Substitutions in a nanobody against ribonuclease P protein component

The target is the ribonuclease P protein component from Patescibacteria bacterium.

Target sequence: MLKKINIIRLKKEFEEIRTRGEIHQSPIFGLVTLDIRSEGESRFGFVISKKISKKAVVRNKIRRLLAESVRVNLKNIKKGYLVLFLVKKEIIGMKFGEVETEVKRMFERMGIKKQEKRLGVEG

Starting nanobody, numbered sequentially along the chain: QVQLVESGGGSVQAGGSLRLSCAASGYTSNIFSIAWFRQAPGKGDERVAVIIPDYDIMNYADSVKGRFTISQDNAKNTVYLQMNSLKPEDTALYYCASTSFDRGGDEYTNWGQGTQVTVSS

Structure prediction before any mutation:
Amino acid sequence: MLKKINIIRLKKEFEEIRTRGEIHQSPIFGLVTLDIRSEGESRFGFVISKKISKKAVVRNKIRRLLAESVRVNLKNIKKGYLVLFLVKKEIIGMKFGEVETEVKRMFERMGIKKQEKRLGVEG
Amino acid sequence: QVQLVESGGGSVQAGGSLRLSCAASGYTSNIFSIAWFRQAPGKGDERVAVIIPDYDIMNYADSVKGRFTISQDNAKNTVYLQMNSLKPEDTALYYCASTSFDRGGDEYTNWGQGTQVTVSS
Repeated sequence: MLKKINIIRLKKEFEEIRTRGEIHQSPIFGLVTLDIRSEGESRFGFVISKKISKKAVVRNKIRRLLAESVRVNLKNIKKGYLVLFLVKKEIIGMKFGEVETEVKRMFERMGIKKQEKRLGVEG
Repeated sequence: QVQLVESGGGSVQAGGSLRLSCAASGYTSNIFSIAWFRQAPGKGDERVAVIIPDYDIMNYADSVKGRFTISQDNAKNTVYLQMNSLKPEDTALYYCASTSFDRGGDEYTNWGQGTQVTVSS
């Protein structure tokens, strides 16, 4: 489960990303990203429209899959971003591994993934 | 399955205003986003504004921020681009395009024919 520090919770944060964010598309979701140029933790939001499913249990499952995909990759993500996931119907029925793969691919494409340093080879 | 028809283009003097309309028909409940693009002579396409109607999310290119406003009328399945303080460099063929909730792969799958906007000095 993502910690509160990594969740978009404030109306102001939603307004900022809603009006200033960059929109990116993947087959299973849209992503809206905003670099708030802060040293603070990146914050994430997950929006699943009732158009995706009228069943709350389905929408909650999707939310948990996305949140878990972010959580397990959090140390590899740059700080100072707001990131909003806008779900598409193609995600329905997908398993965690499939969702995580797409999340990681999109984070890399959008430049919000930290550049990996290999094994502390400086020393 | 989604058809997009633009209207509202025309000629205006610099400093003037125009409102473009993008009327959607067909399987409109499946539309995820609608964007306005423009193609100026000798330039590639520029995405000037995007709306994601279900989430009321809007984004603008830096070149048009503060001057252009994208909006929607859900009852008419129409997205508008209000263009204020127009400049000669806004002269272009303006298109709308859509993405869908259930389409994987391509970013924009439905395109309108375009409407010409000409801004004279």

Every structure and binding outcome here is a computational prediction, not a measurement.

Mutant 1. N59I replaces a CDR2 asparagine that hydrogen-bonds to the backbone of target G21 and rests against target I23. The variant's interaction is predicted to keep about the strength of the starting design, which remains the running best. Isoleucine lies against G21 without the hydrogen bond, so that bond seems to be dispensable.

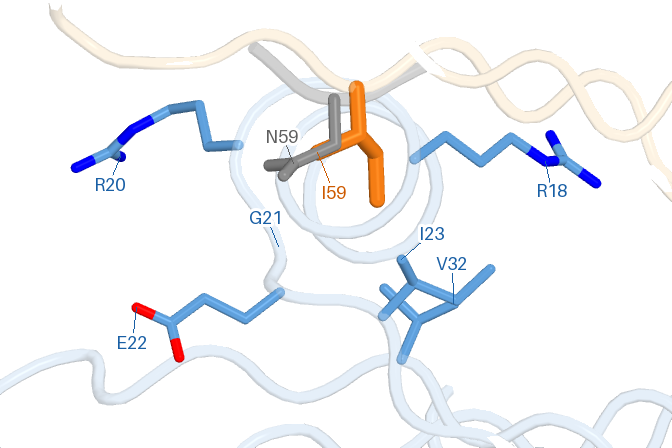
N59I near target G21 and I23, with the old side chain in gray, the new one in orange and target residues in blue. Here and below, any dashes link polar atoms that lie close in one sampled model; only those that persist from model to model count as bonds in the text.

Mutant 2. P53I and Y55F are both in CDR2. P53 has no consistent target contact, while Y55 sits against target V47, S49 and L86 and hydrogen-bonds to the S49 backbone. What the pair does to predicted binding is weaken it, and neither is kept. I53 makes no lasting contact either, and F55 retains V47 and L86 but loses S49, although its backbone now bonds to target R18. The missing hydroxyl could be responsible, but so could a loop loosened by removing proline.

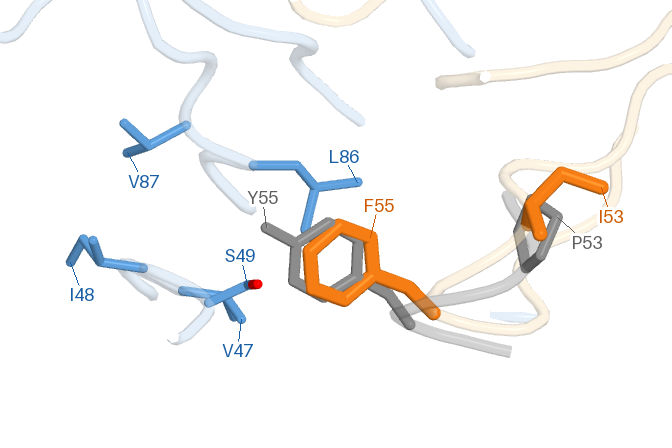
P53I and Y55F, with target V47, S49 and L86.

Mutant 3. Y55V shortens that same tyrosine, and R103Y replaces a CDR3 arginine that only grazes target P27 and K88. The resulting nanobody is predicted to be a much looser binder than the running best and is dropped. No reliable complex emerges, so there are no new contacts to read. Valine may be too short to cover the tyrosine's patch, though R103Y could contribute.

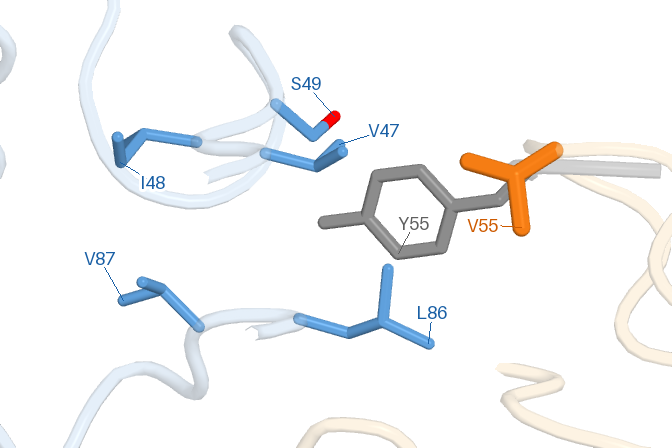
Y55V, with target V47, S49 and L86.

Mutant 4. F101E and D102S change neighbors in CDR3. F101 leans on target K51 and I52 and shares a backbone hydrogen bond with target K89, which D102 also touches. With both introduced, predicted affinity rises, and this becomes the running best. E101 forms a salt bridge with K51 and hydrogen-bonds to the backbones of target K89 and E90. S102 makes only glancing contact, and binder T99 gains a hydrogen bond to target Q25. A carboxylate plausibly suits this lysine-rich edge better than a phenyl ring, but this pair cannot divide the credit.

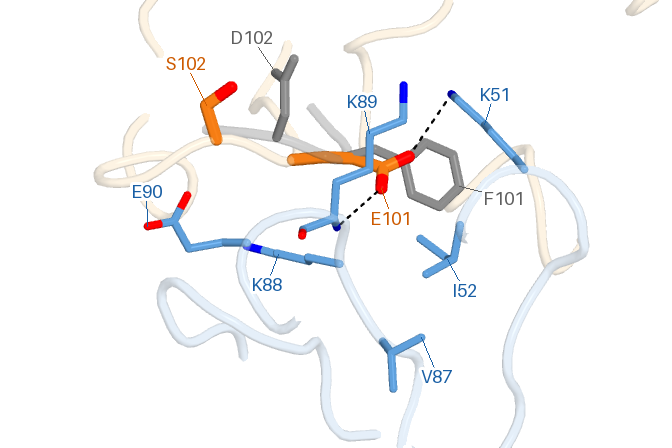
F101E and D102S, with target K51, K89 and E90.

Mutant 5. F32I alters a CDR1 ring nestled against target Q25, G30, L86 and K88, and D106N neutralizes a CDR3 aspartate lying along target Q25, S26 and P27. Going by the prediction, the two leave the nanobody binding far less tightly, so they are discarded. The complex cannot be modelled with confidence. Losing either the broad aromatic surface or the charge might explain it.

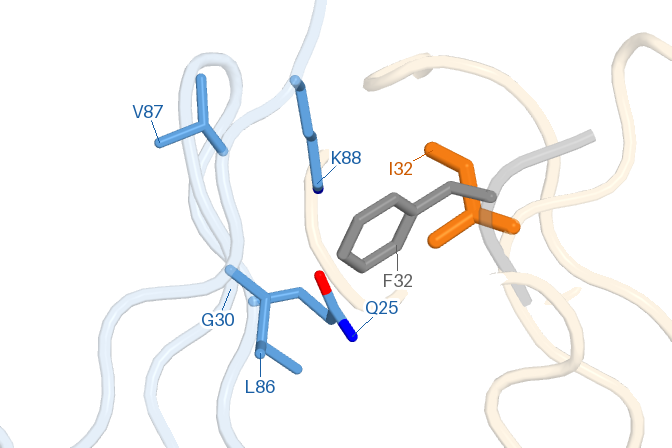
F32I, with target Q25, G30, L86 and K88.

Mutant 6. Y55F removes a hydroxyl from a residue now bonded to the backbones of target S49 and V87. E101F reverses the substitution that bridges to target K51. For this variant, predicted affinity falls relative to the running best, which stands. F55 keeps only its contacts with V47 and L86, and F101 returns to target K51 and I52 without a salt bridge. Binder T99 also loses its bond to Q25. Both substitutions give up polar interactions, and either may account for the decline.

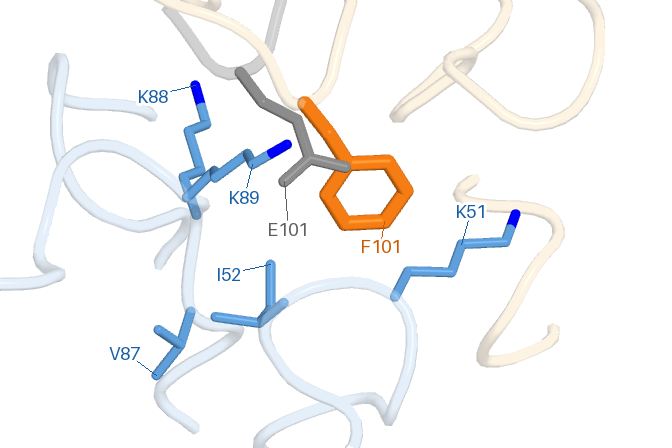
E101F, with target K51, I52 and K89.

Mutant 7. I31E puts a charge on a CDR1 residue whose backbone hydrogen-bonds to target K51. The modelled interaction loses strength against the running best, and the substitution is not kept. E31 finds no stable partner, and binder E101 loses its contacts with target K89. An acid evidently needs more than a lysine nearby, and the isoleucine may help hold the loops in position.

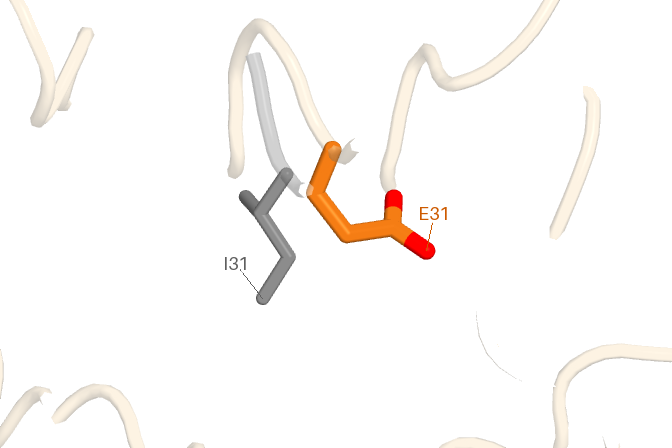
The I31E substitution in the binder.

Mutant 8. I57F enlarges a CDR2 side chain tucked among target R18, I23, V32 and L86, while E101F again replaces the salt-bridging glutamate. Their predicted effect is to weaken binding, so the running best is unchanged. F57 loses I23, binder I52 comes off target L86, and F101 cannot form the bridge to K51. Both mutants that restore F101 do worse, which hints that glutamate is preferable, although each carries a second substitution.

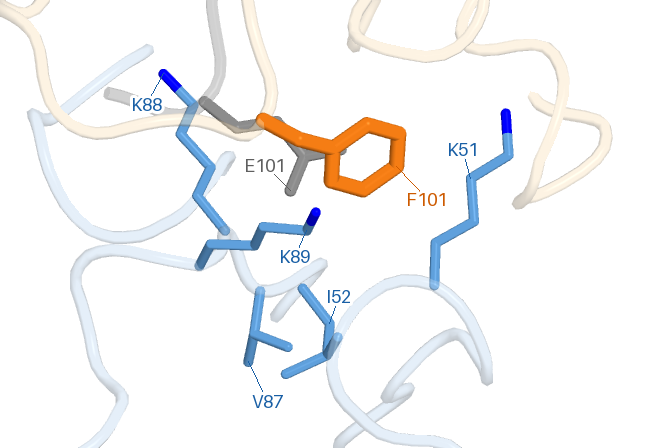
E101F, with target K51, K88 and K89.

Mutant 9. S100R replaces a CDR3 serine that just brushes target K88. This nanobody is expected to be a looser binder than the running best and is set aside. Arginine makes no persistent contact, and next door binder E101 loses its salt bridge to K51 and its hydrogen bond to the K89 backbone. Binder S29 also lets go of K51. A long, positive side chain probably fits poorly beside the target's lysines.

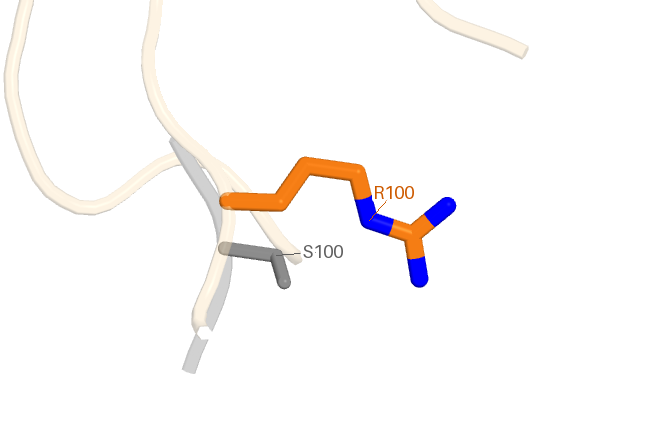
The S100R substitution in the binder.

Mutant 10. F32G removes the CDR1 side chain that covers target Q25, G30, L86 and K88. With it introduced, computed affinity falls sharply, and F32 stays. The prediction gives no trustworthy binding arrangement. As a single substitution, this ties the loss to position 32: the ring likely anchors the interface, and glycine may also make the loop too flexible.

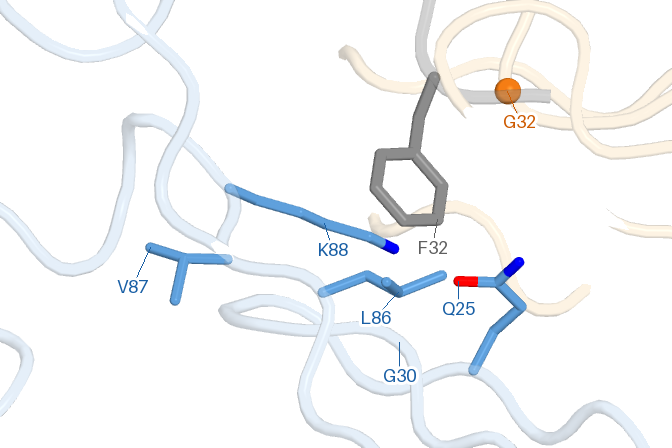
F32G, with target Q25, G30, L86 and K88.

Mutant 11. F32T puts a small polar residue at that same site, and S100W puts a bulky ring in place of the serine near target K88. The pair probably leaves the nanobody binding far less tightly in the model, and neither is carried forward. Again, no dependable complex is found. Losing F32 could be enough, given the glycine result, so little can be said about tryptophan.

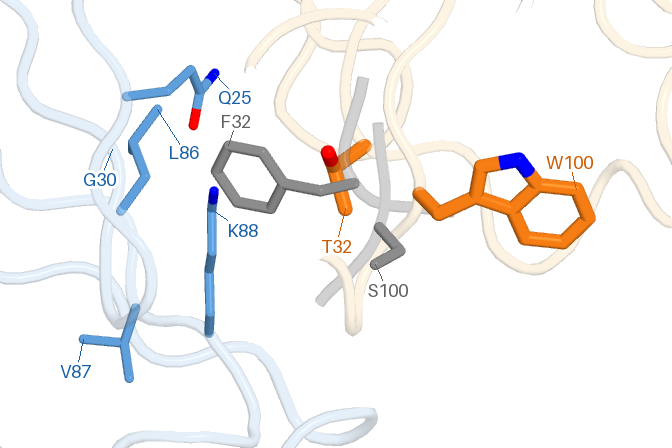
F32T and S100W, with target Q25, L86 and K88.

Mutant 12. I52V trims a methyl group from a binder CDR2 residue that touches target I23 and L86. Predicted affinity rises greatly, making this the new running best. V52 keeps I23 and releases L86. Binder F32 now reaches I23 too, and the backbones of binder Y55 and S100 bond to target R18 and Q25, respectively. Hydrogen bonds from binder S29, S33 and Y55 to target K51, Q25 and S49, respectively, disappear. The smaller side chain seems to let the nanobody settle differently, though the contacts alone do not explain so large a gain.

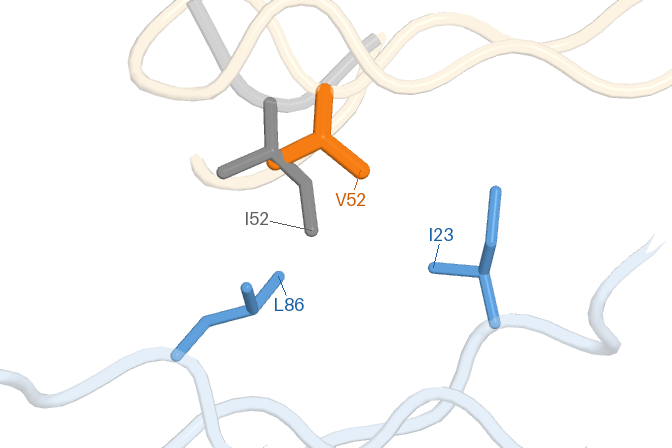
Binder I52V, with target I23 and L86.

Mutant 13. T99I and D106T are both in CDR3. T99 now only skims target Q25, whereas D106 hydrogen-bonds to target H24 and the Q25 backbone and forms a salt bridge with target R109. The variant's interaction is predicted to lose much of its strength, and the pair is dropped. I99 rests on Q25, and T106 lies along Q25, S26 and P27 with none of the aspartate's polar bonds. Binder F32 and V52 both leave target I23. Losing the aspartate is a likely cause, though T99I may share the blame.

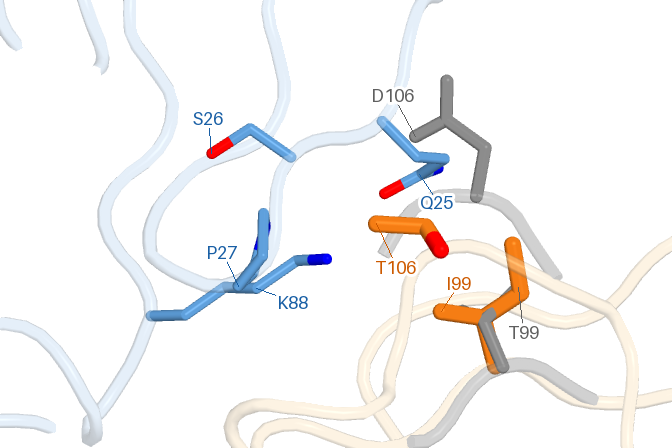
T99I and D106T near target Q25, S26 and P27, with the old binder laid onto the new pose.

Mutant 14. S33T adds a methyl group to a CDR1 serine that has no regular target contact in the running best. It leaves predicted binding about as it is, and serine is retained. T33 barely reaches target I23. Binder Y55 regains target S49, while binder F32, V50 and I57 give up some hydrophobic contact, so the changes may roughly cancel.

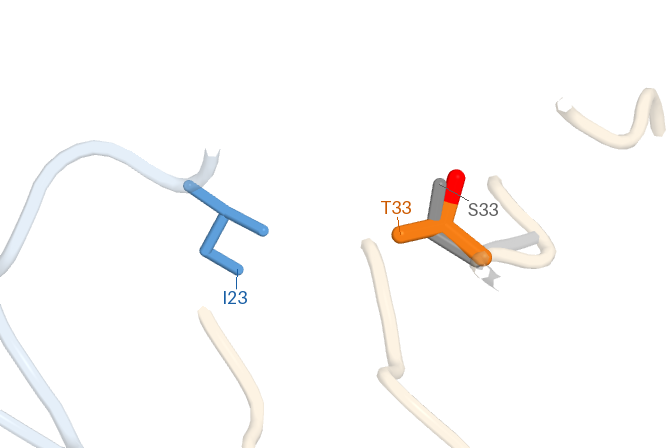
S33T, with target I23.

Mutant 15. M58Q changes a CDR2 residue whose backbone hydrogen-bonds to that of target R18. The resulting nanobody is predicted to bind about as tightly as the running best, which keeps its methionine. Q58 makes the same bond. A main-chain interaction can survive a change of side chain, which probably explains the tolerance.

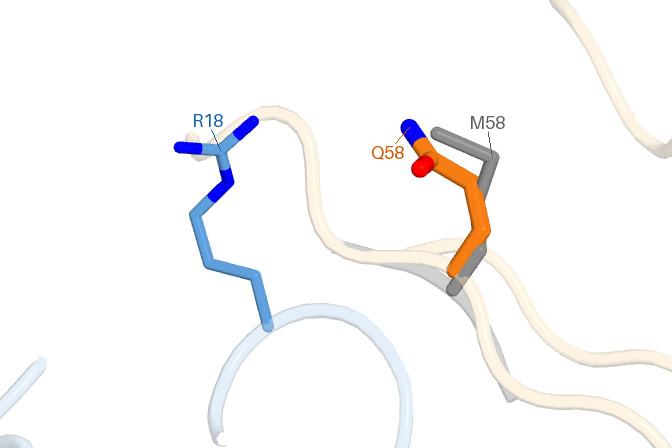
M58Q, with target R18.

Mutant 16. D106H replaces the aspartate that engages target H24, Q25 and R109. With histidine introduced, modelled affinity falls steeply, so D106 stays. H106 lies against Q25, S26 and P27 without the hydrogen bonds or salt bridge. Binder S100 loses its bond to Q25, and binder F32 leaves target I23. This single substitution suggests that the small, negative side chain matters, consistent with the mutants carrying asparagine or threonine here.

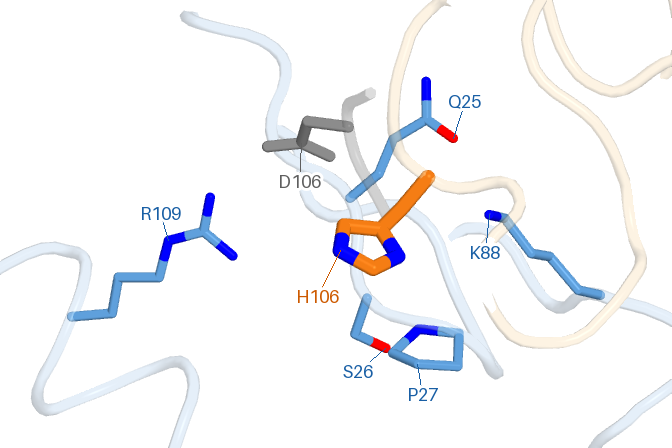
D106H near target Q25, P27 and R109, with the old binder laid onto the new pose.

Mutant 17. G105N adds a side chain to a CDR3 glycine whose backbone hydrogen-bonds to target Q25. The prediction is that it leaves the nanobody binding more tightly, and it joins the running best. N105 keeps the same bond, while binder Y55 loses its backbone bond to target R18. No new contact explains the gain, though asparagine might steady the loop beside D106.

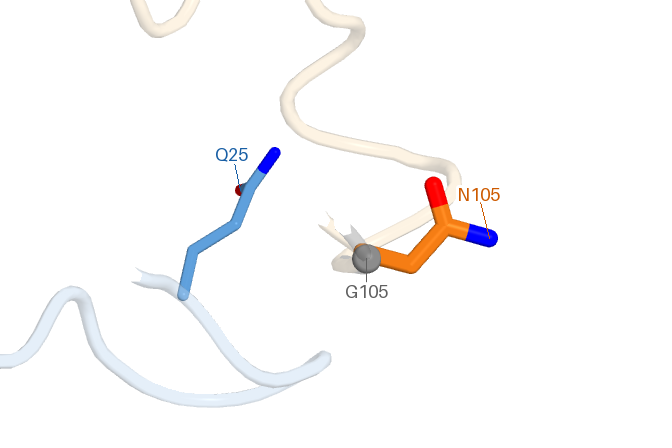
G105N, with target Q25.

Mutant 18. Y55F removes the hydroxyl from a tyrosine that now touches target V47 and L86 and bonds to the V87 backbone. G104S replaces a CDR3 glycine in faint contact with target Q25, S26, P27 and K88. For this variant, predicted affinity falls far below the running best, and neither is kept. F55 holds V47 and L86 without the hydrogen bond, S104 rests on P27, and binder V50 leaves target I23. Every mutant with Y55F does worse, pointing to the hydroxyl, but it is never tested alone, and serine could also strain the loop.

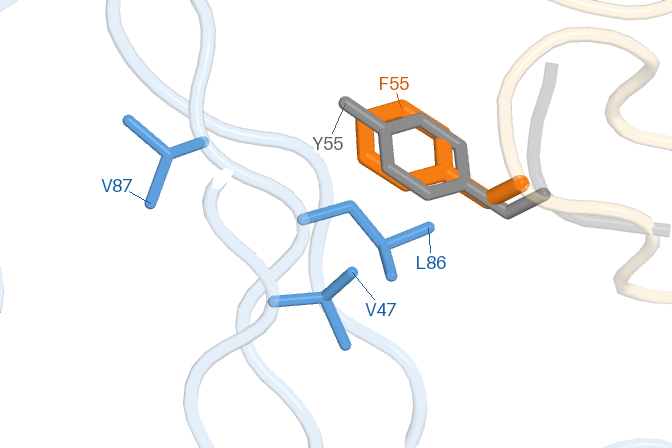
Y55F, with target V47, L86 and V87.

The best design overall is mutant 17, which carries I52V, F101E, D102S and G105N. Its interface is modelled with confidence, and it is predicted to bind far better than the starting nanobody.

Final sequence: QVQLVESGGGSVQAGGSLRLSCAASGYTSNIFSIAWFRQAPGKGDERVAVIVPDYDIMNYADSVKGRFTISQDNAKNTVYLQMNSLKPEDTALYYCASTSESRGNDEYTNWGQGTQVTVSS

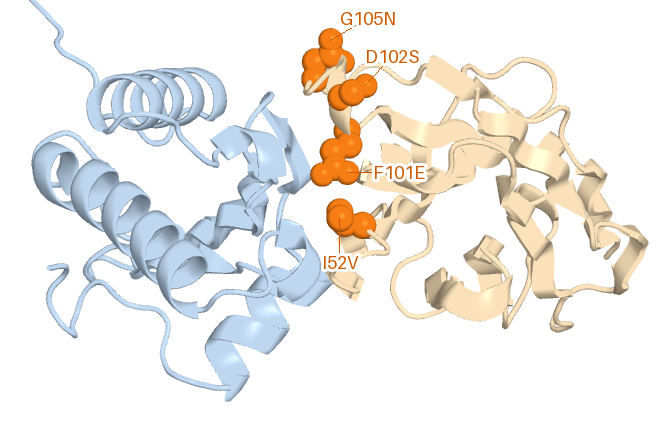
The final complex, with the target in pale blue, the binder in pale orange and the side chains that differ from the start as orange spheres.

The predictions favor a binder that covers the target's exposed strand residues I23, V32, V47 and L86 with closely fitted hydrophobic side chains. On the binder, that means a phenylalanine at 32 and valine rather than isoleucine at 52, supported by V50 and I57. Tyrosine looks preferable at 55, where it combines a ring with a hydrogen bond to the target backbone.

Around that core, they favor precisely placed polar groups. Binder D106 engages target H24, Q25 and R109, asparagine does better than glycine at 105, and binder D54 and D56 pair with target K51 and R18, respectively. Glutamate appears useful at 101, although in the final model it lies against target K88, close to the like-charged E90, and no longer bridges to K51. Binder positions 33, 58 and 59 tolerate the substitutions tried.

The predictions argue against shrinking binder F32, replacing D106, or placing an acid at 31 or an arginine at 100. With less certainty, they also argue against giving up the hydroxyl of Y55.